# A nanobody against a Parcubacteria carbonic anhydrase

A protein surface that mixes nonpolar side chains, carboxylates and exposed backbone poses a problem of desolvation. A binder gains by covering the nonpolar groups, but pays for every polar group that it strips of water without supplying a new partner. The site on this target, a carbonic anhydrase from the Parcubacteria group, was such a surface: a β-strand edge bordered by aromatic and aliphatic residues and several glutamates.

Target sequence: MAPEEPSSHSCQAVVLHCIDFRFKKELDTYLNQRFPKGYDLISLAGSCMGLLSDEDHRKLLLEQFQISSRLHHPKTIALVQHEDCGAYGGSGAFRTPEEELEHQGQELQKASVLLKEHFSQHQIETYFIGLSGELVSM

Starting nanobody sequence: QVQLVESGGGLVQPGGSLRLSCVDSRSVLVVYGRNWYRQAPGKERELVAALLVLRRIEYADSVKGRFTISRDNAKNTVYLQMRDLKPEDTAVYYCNLKQSPKEEDPPWGQGTQVTVSS

The two are predicted to dock like this:
Amino acid sequence: MAPEEPSSHSCQAVVLHCIDFRFKKELDTYLNQRFPKGYDLISLAGSCMGLLSDEDHRKLLLEQFQISSRLHHPKTIALVQHEDCGAYGGSGAFRTPEEELEHQGQELQKASVLLKEHFSQHQIETYFIGLSGELVSM
Amino acid sequence: QVQLVESGGGLVQPGGSLRLSCVDSRSVLVVYGRNWYRQAPGKERELVAALLVLRRIEYADSVKGRFTISRDNAKNTVYLQMRDLKPEDTAVYYCNLKQSPKEEDPPWGQGTQVTVSS
Repeated sequence: MAPEEPSSHSCQAVVLHCIDFRFKKELDTYLNQRFPKGYDLISLAGSCMGLLSDEDHRKLLLEQFQISSRLHHPKTIALVQHEDCGAYGGSGAFRTPEEELEHQGQELQKASVLLKEHFSQHQIETYFIGLSGELVSM
Repeated sequence: QVQLVESGGGLVQPGGSLRLSCVDSRSVLVVYGRNWYRQAPGKERELVAALLVLRRIEYADSVKGRFTISRDNAKNTVYLQMRDLKPEDTAVYYCNLKQSPKEEDPPWGQGTQVTVSS
């Protein structure tokens, strides 16, 4: 039997992002370019906040990552935070845009550490997306 | 891989103007900052202008009010509009593109020479 994996059951990544509709088009464009062979998508309000501040949401999210890993074999987990996220109080919760970016970067790093404990074989990519459509690797 | 090509340099008299262009031929979608640097002979490379995420723009003190950085998204091009040029603006001008705030050594291109002399 050839050791060829069926392409319809394997994907390149599993992505966690926020439900916020304002970023969907730009994020979709990038994800299709970065992961052209497909990716699983997990949407939760606040995105990484669900991993860091709520035990029930963390459990649910970890289960989704585990299901994606078992069934679709992604090598990459991608985490996406965004500008003006309501779960974090919006941009107005920060004194400057630099503080907002730094805070969301810290959230991404904390979430990455947590996920590495459970998914040590995966590469973890972390992103921030702004209201103007700019996407930043964090 | 990021691939950037600078153009638009030349010889100009003091008080003149030039517009430099920097084309991103790979159309990179992940961008923290688009920067212009310059290097005069015998000097260290210095930041001239930066167009950063979240609508931030920075200029070196020596060029504020005279240089303007901008972008045309449709052409994947970053511009440096230089006005009121002075002999001390003579340098090779380089652009680069940082994809992360932590990126320390993005690749450099050949640059474009700007010479300001009477």

All structures were modelled and all outcomes computed, so each effect on binding is a prediction rather than a measurement. Residues are numbered sequentially along each chain, not by an antibody scheme. A script chose the replacements, mostly in the binding loops CDR1, CDR2 and CDR3, and applied them to the running best, initially the starting nanobody.

## Trial 1: Leu29→Pro + Val53→Ile + Leu54→Phe

In CDR1, Leu29 lay against the target's Tyr30. In CDR2, Val53 touched target Glu134 and Val136, while Leu54 met target Glu83, Pro97 and Phe128. The model predicted that the three replacements greatly weakened the interface. It found no reliable binding arrangement, leaving no new contacts to inspect. Proline may have distorted CDR1, or the larger side chains may have crowded CDR2.

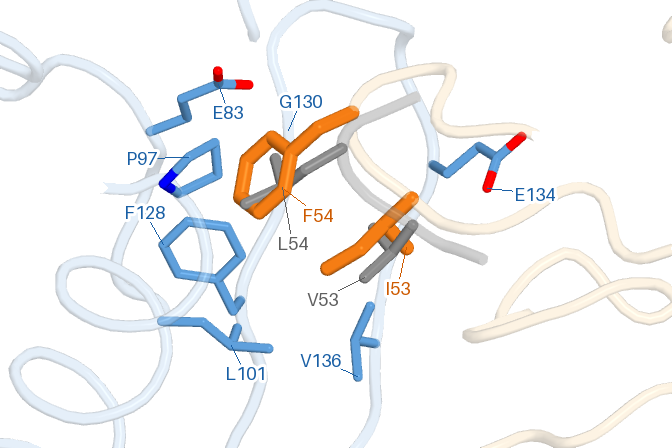
Leu54→Phe and Val53→Ile, with old side chains in gray, new ones in orange, and target residues including Glu83, Phe128 and Val136 in blue. Each close-up shows one of several predicted models, with close polar atoms joined by dashes; some don't hold up in repeat predictions, and the text doesn't count them.

## Trial 2: Leu29→Ile + Val31→Ser

The binder's Leu29 touched target Tyr30, and its Val31 shared a backbone hydrogen bond with target Leu135. With both replaced, the predicted interface was far worse than that of the running best. The variant could not be placed with confidence. Serine can make the same backbone bond, but favors an extended chain less than valine does, so a change in loop shape was one possible cause.

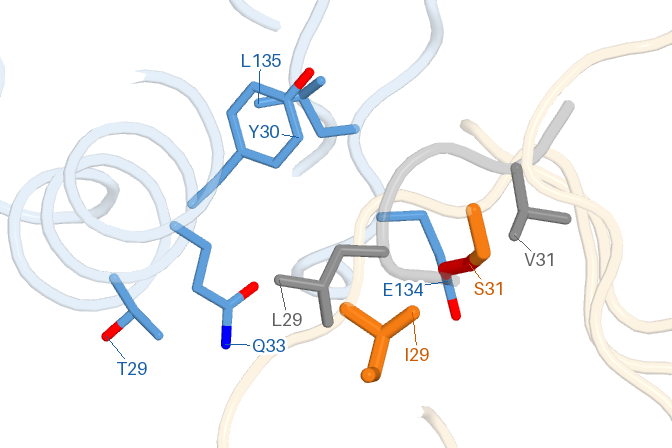
Leu29→Ile and Val31→Ser near target Tyr30, Glu134 and Leu135.

## Trial 3: Leu29→Ala + Leu54→Phe + Arg56→Lys

Besides the two binder leucines, which met target Tyr30 and the patch around target Phe128, this trial changed Arg56, the salt-bridge partner of target Glu98. The computed verdict was strongly destabilizing for binding. No dependable geometry emerged. Lysine kept the positive charge, but whether it could stand in for arginine was obscured by the other replacements.

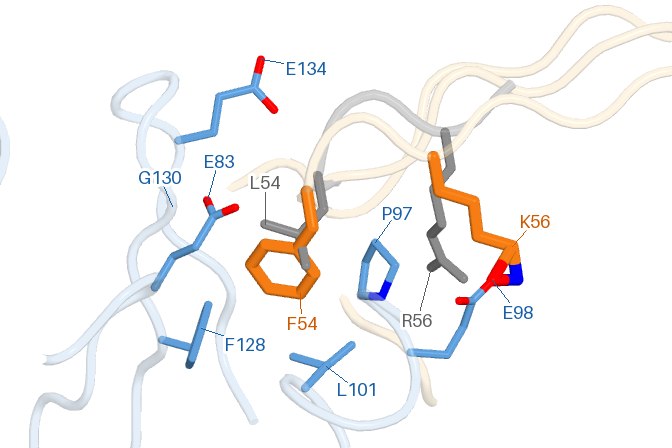
Leu54→Phe and Arg56→Lys with target Glu83, Pro97, Glu98 and Phe128.

## Trial 4: Leu29→Gly

This replacement removed the binder side chain that rested on target Tyr30. For the binder carrying it, predicted association was strongly disfavored relative to the running best. The complex had no well-defined structure. Lost nonpolar contact and a more flexible loop were both plausible costs, at least with the rest of the starting sequence unchanged.

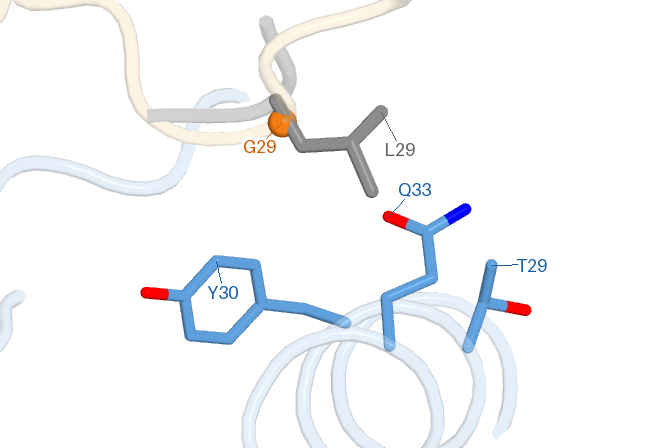
Leu29→Gly beside target Thr29, Tyr30 and Gln33.

## Trial 5: Ser100→Arg

In CDR3, Ser100 sat against target Ser137 and hydrogen-bonded to its backbone. Relative to the running best, predicted binding deteriorated, plainly though less steeply than in the preceding trials. The arginine's contacts could not be established. A short hydroxyl side chain suits a close approach to backbone, which the much longer arginine probably could not reproduce.

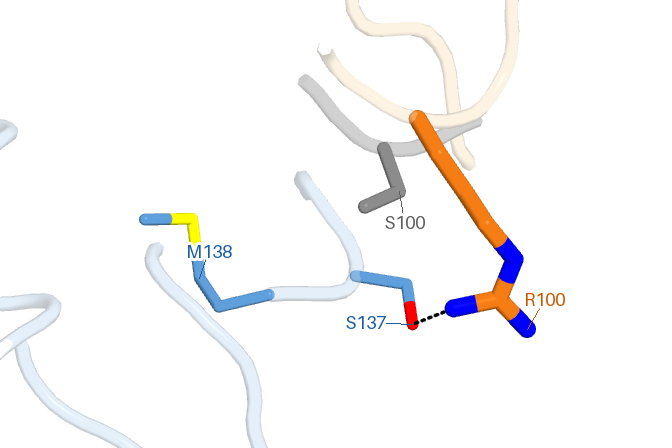
Ser100→Arg beside target Ser137 and Met138.

## Trial 6: Val28→Ile + Leu29→Pro

The binder's Val28 had no persistent contact with the target, whereas its neighbor Leu29 touched target Tyr30. In the model, the variant behaved as a severely compromised binder, with no settled position. Proline restricts the backbone and lacks an amide hydrogen, either of which might have disturbed CDR1, but its effect was not separated from that of the isoleucine.

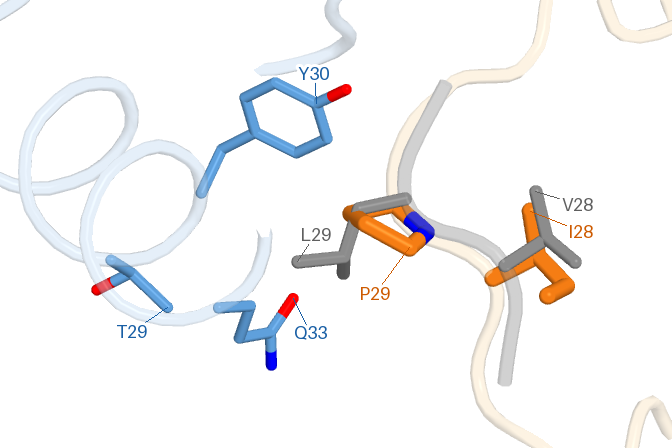
Val28→Ile and Leu29→Pro near target Thr29, Tyr30 and Gln33.

## Trial 7: Tyr32→Val + Ser100→Trp

Tyr32 of CDR1 covered target Leu101 and Val136, while Ser100 of CDR3 bonded to the backbone of target Ser137. The model indicated that the pair of replacements weakened the interface greatly, and offered no trustworthy complex. Valine may have been too short to span the nonpolar patch, and tryptophan too bulky to lie beside the strand.

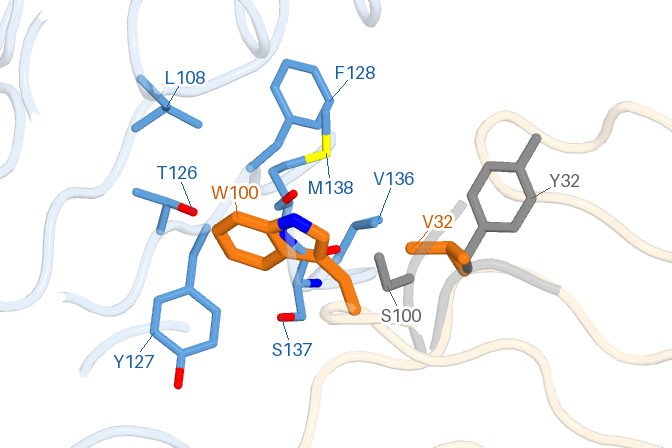
Tyr32→Val and Ser100→Trp, with the variant superimposed on the earlier design's pose, near target Phe128, Val136, Ser137 and Met138.

## Trial 8: Val30→Met + Leu54→His + Lys102→Ser

The binder's Val30 nestled among target Tyr30, Leu135, Val136 and Ser137. Its Leu54 met the patch around target Phe128, and its Lys102 only grazed target Met138. The modelled interface was far poorer than that of the running best. No contacts could be assigned with confidence, so the cause remained open among the three replacements.

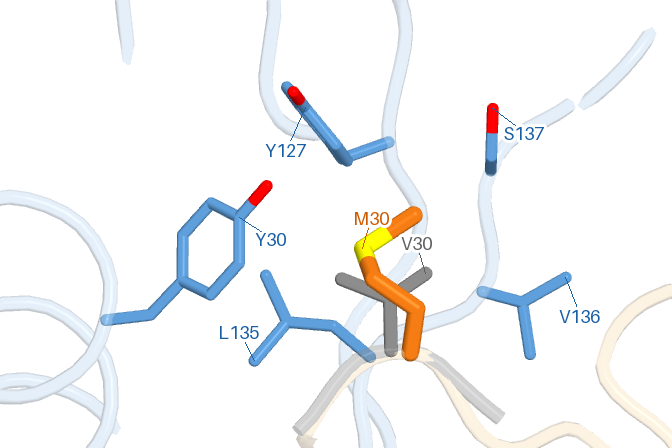
Val30→Met among target Tyr30, Tyr127, Leu135, Val136 and Ser137.

## Trial 9: Leu29→Pro + Val30→Asn + Val53→Ile

Leu29 and Val30 of the binder both touched target Tyr30, and its Val30 and Val53 both reached target Val136. The combined change was predicted to be strongly destabilizing for binding, and the binder's placement was uncertain. Burying an asparagine amide among nonpolar groups could have been costly, although the other two replacements had also appeared together in the poorly ranked trial 1.

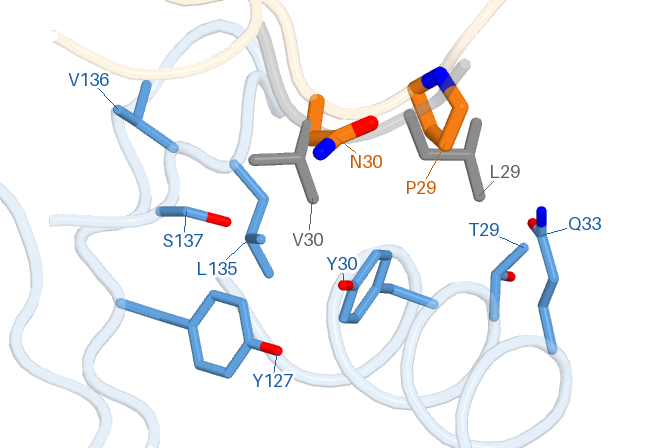
Leu29→Pro and Val30→Asn with target Tyr30, Gln33, Tyr127 and Leu135.

## Trial 10: Val31→Phe + Arg56→Gln + Lys102→Ile

On the binder, Val31 paired with the backbone of target Leu135, Arg56 formed a salt bridge with target Glu98, and Lys102 brushed target Met138. Association of this variant was computed to be heavily disfavored relative to the running best. No convincing arrangement was found. Neutral glutamine could not preserve an ion pair, and phenylalanine may have obstructed the backbone pairing.

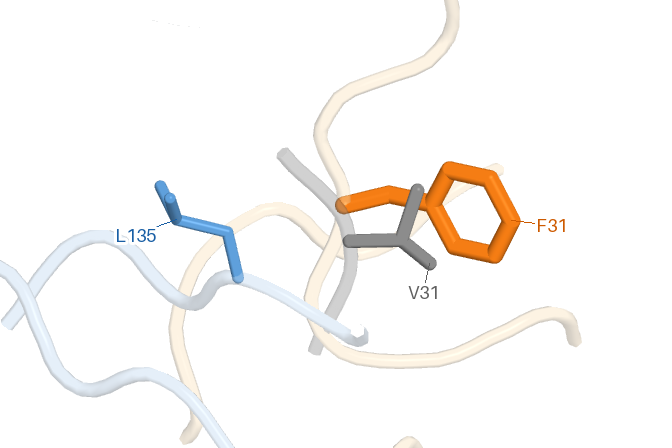
Val31→Phe beside target Leu135, with the variant overlaid on the earlier design's pose.

## Trial 11: Leu29→Gly + Leu54→Pro

The running best was still the starting nanobody, with Leu29 against target Tyr30 and Leu54 against target Glu83, Pro97 and Phe128. Relative to it, predicted binding improved greatly, and both replacements were carried forward.

Gly29 made a backbone hydrogen bond with target Leu135, and Pro54 fitted against target Glu83, Leu101 and Phe128. The binder's Val53 also reached target Phe128, while its Arg55 settled against target Glu83 and hydrogen-bonded to target Ser91. Because Gly29 alone had fared badly in trial 4, proline made the difference in this background, perhaps by holding CDR2 in a complementary shape. Proline was not tested alone, so whether glycine helped remained unknown.

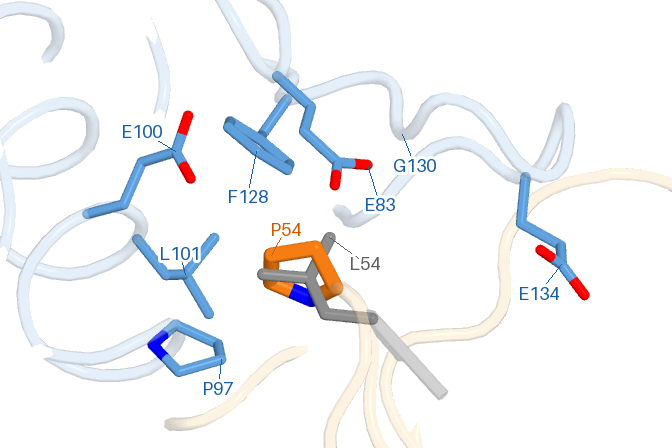
Leu54→Pro among target Glu83, Pro97, Leu101 and Phe128.

## Trial 12: Val31→Ala + Tyr32→Ser + Ser100→Asp

The binder's Val31 and Ser100 bonded to the target backbone at Leu135 and Ser137, respectively, and its Tyr32 covered target Leu101 and Val136. The variant was predicted to behave as a badly compromised binder, and lacked a reliable bound structure. The smaller CDR1 side chains probably buried less nonpolar surface, and aspartate may have put an uncompensated charge beside the strand.

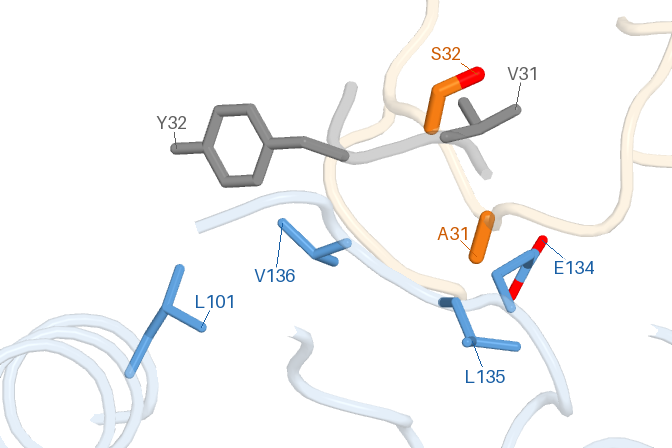
Val31→Ala and Tyr32→Ser, with the variant superimposed on the earlier design's pose, near target Leu101, Glu134, Leu135 and Val136.

## Trial 13: Val30→Leu + Arg34→Asn + Lys98→Leu

In the running best, Val30 touched target Tyr30, Leu135 and Ser137, Arg34 formed a salt bridge with target Glu134, and Lys98 had no lasting target contact. According to the model, the replacements strengthened the interface, and all three were carried forward.

Leu30 reached target Tyr127 while keeping target Tyr30 and Leu135, whereas neither Asn34 nor Leu98 engaged the target steadily. New hydrogen bonds joined the backbone of binder Val28 to target Gln33, and binder Asn73 to the backbone of target Ser132. The binder's Gly29 lost its backbone bond, and its Arg71 lost a salt bridge to target Glu134. Better filling of the nonpolar patch by Leu30 may have outweighed these losses, but no replacement was isolated here.

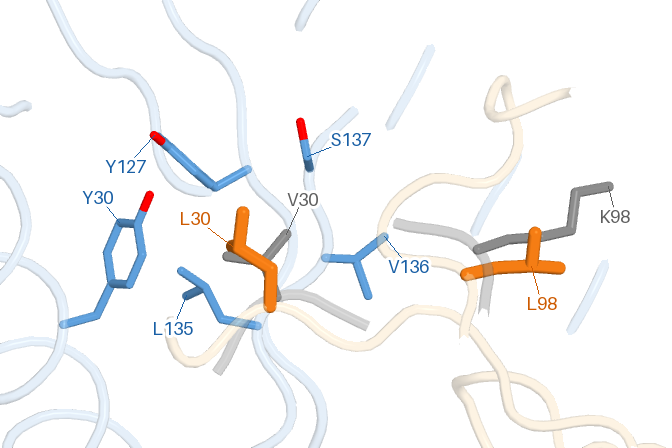
Val30→Leu and Lys98→Leu with target Tyr30, Tyr127, Leu135 and Ser137.

## Trial 14: Val53→Arg

Val53 of CDR2 lay against target Phe128, Glu134 and Val136. With arginine there, the computed interface was far worse than that of the running best. Arg53 made no consistent target contact, even with the glutamate that valine had touched. The position probably required a compact nonpolar group and could not house a long, charged one.

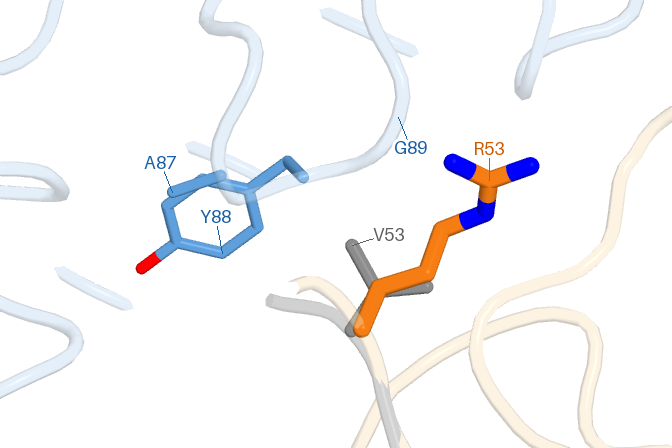
Val53→Arg, with the old binder superimposed on the new pose, shown with target Ala87, Tyr88 and Gly89.

## Trial 15: Asn34→Arg

Asn34 of CDR1 had no stable partner on the target, and this replacement returned it to the starting residue. The predicted verdict was stabilizing for binding, and the variant became the running best.

Arg34 regained its salt bridge with target Glu134. The binder's Val28 also came to rest against target Thr29, Tyr30 and Gln33, while its Pro54 lost a contact with target Pro97. The restored ion pair was a likely reason for the gain, suggesting that trial 13 had advanced despite the asparagine.

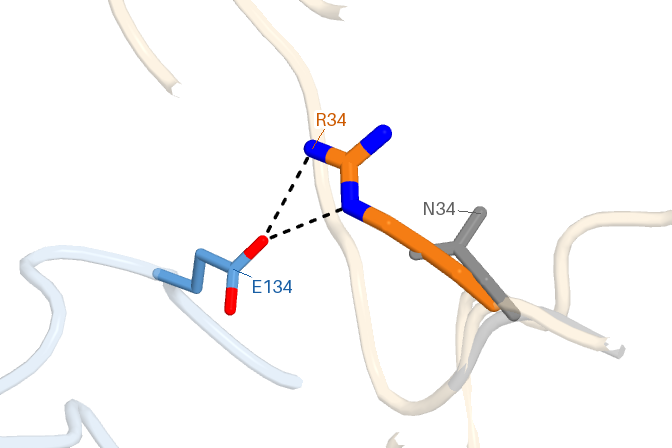
Asn34→Arg beside target Glu134.

## The resulting design: Leu29→Gly + Val30→Leu + Leu54→Pro + Lys98→Leu

The design from trial 15 was the best overall, with a confidently modelled interface and predicted binding far better than at the start.

Final sequence: QVQLVESGGGLVQPGGSLRLSCVDSRSVGLVYGRNWYRQAPGKERELVAALLVPRRIEYADSVKGRFTISRDNAKNTVYLQMRDLKPEDTAVYYCNLLQSPKEEDPPWGQGTQVTVSS

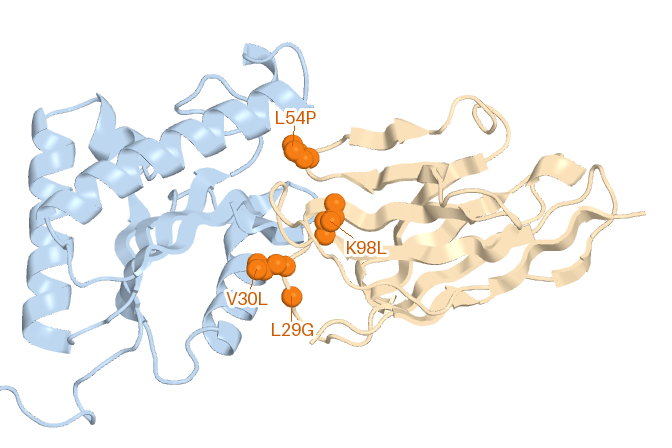
The whole final complex, with the target in pale blue, the binder in pale orange, and side chains that differ from the start as orange spheres.

## What the predictions favored

The predictions favored a binder that satisfied the target's exposed backbone. Binder Val31 bonded to target Leu135, binder Gln99 and Ser100 to target Ser137, and binder Lys102 to target Met138.

Around these bonds, the preferred side chains were largely nonpolar. In CDR1, leucine at position 30 spanned target Tyr30, Tyr127 and Leu135, valine at 28 met the adjacent helix, and tyrosine at 32 covered target Leu101 and Val136. In CDR2, compact Val53 and rigid Pro54 shared target Phe128. The binder's Gly29 and Leu98 ended without steady contacts, and their individual value was unresolved.

The acidic groups were met by arginines: binder Arg34 and Arg71 paired with target Glu134, binder Arg55 with target Glu83 and Glu100, and binder Arg56 with target Glu98. The binder's Glu58 remained close to that last carboxylate, a possible repulsion that went untested.

Positive charge was not favored everywhere, however. Single replacements argued against arginine at binder positions 53 and 100, asparagine in place of Arg34, and glycine at 29 while Leu54 remained. Proline at 29, aromatic rings at 54, substitutes for Val31 or Arg56, and smaller residues at 32 appeared only in poorly ranked combinations, so the case for avoiding each was less certain.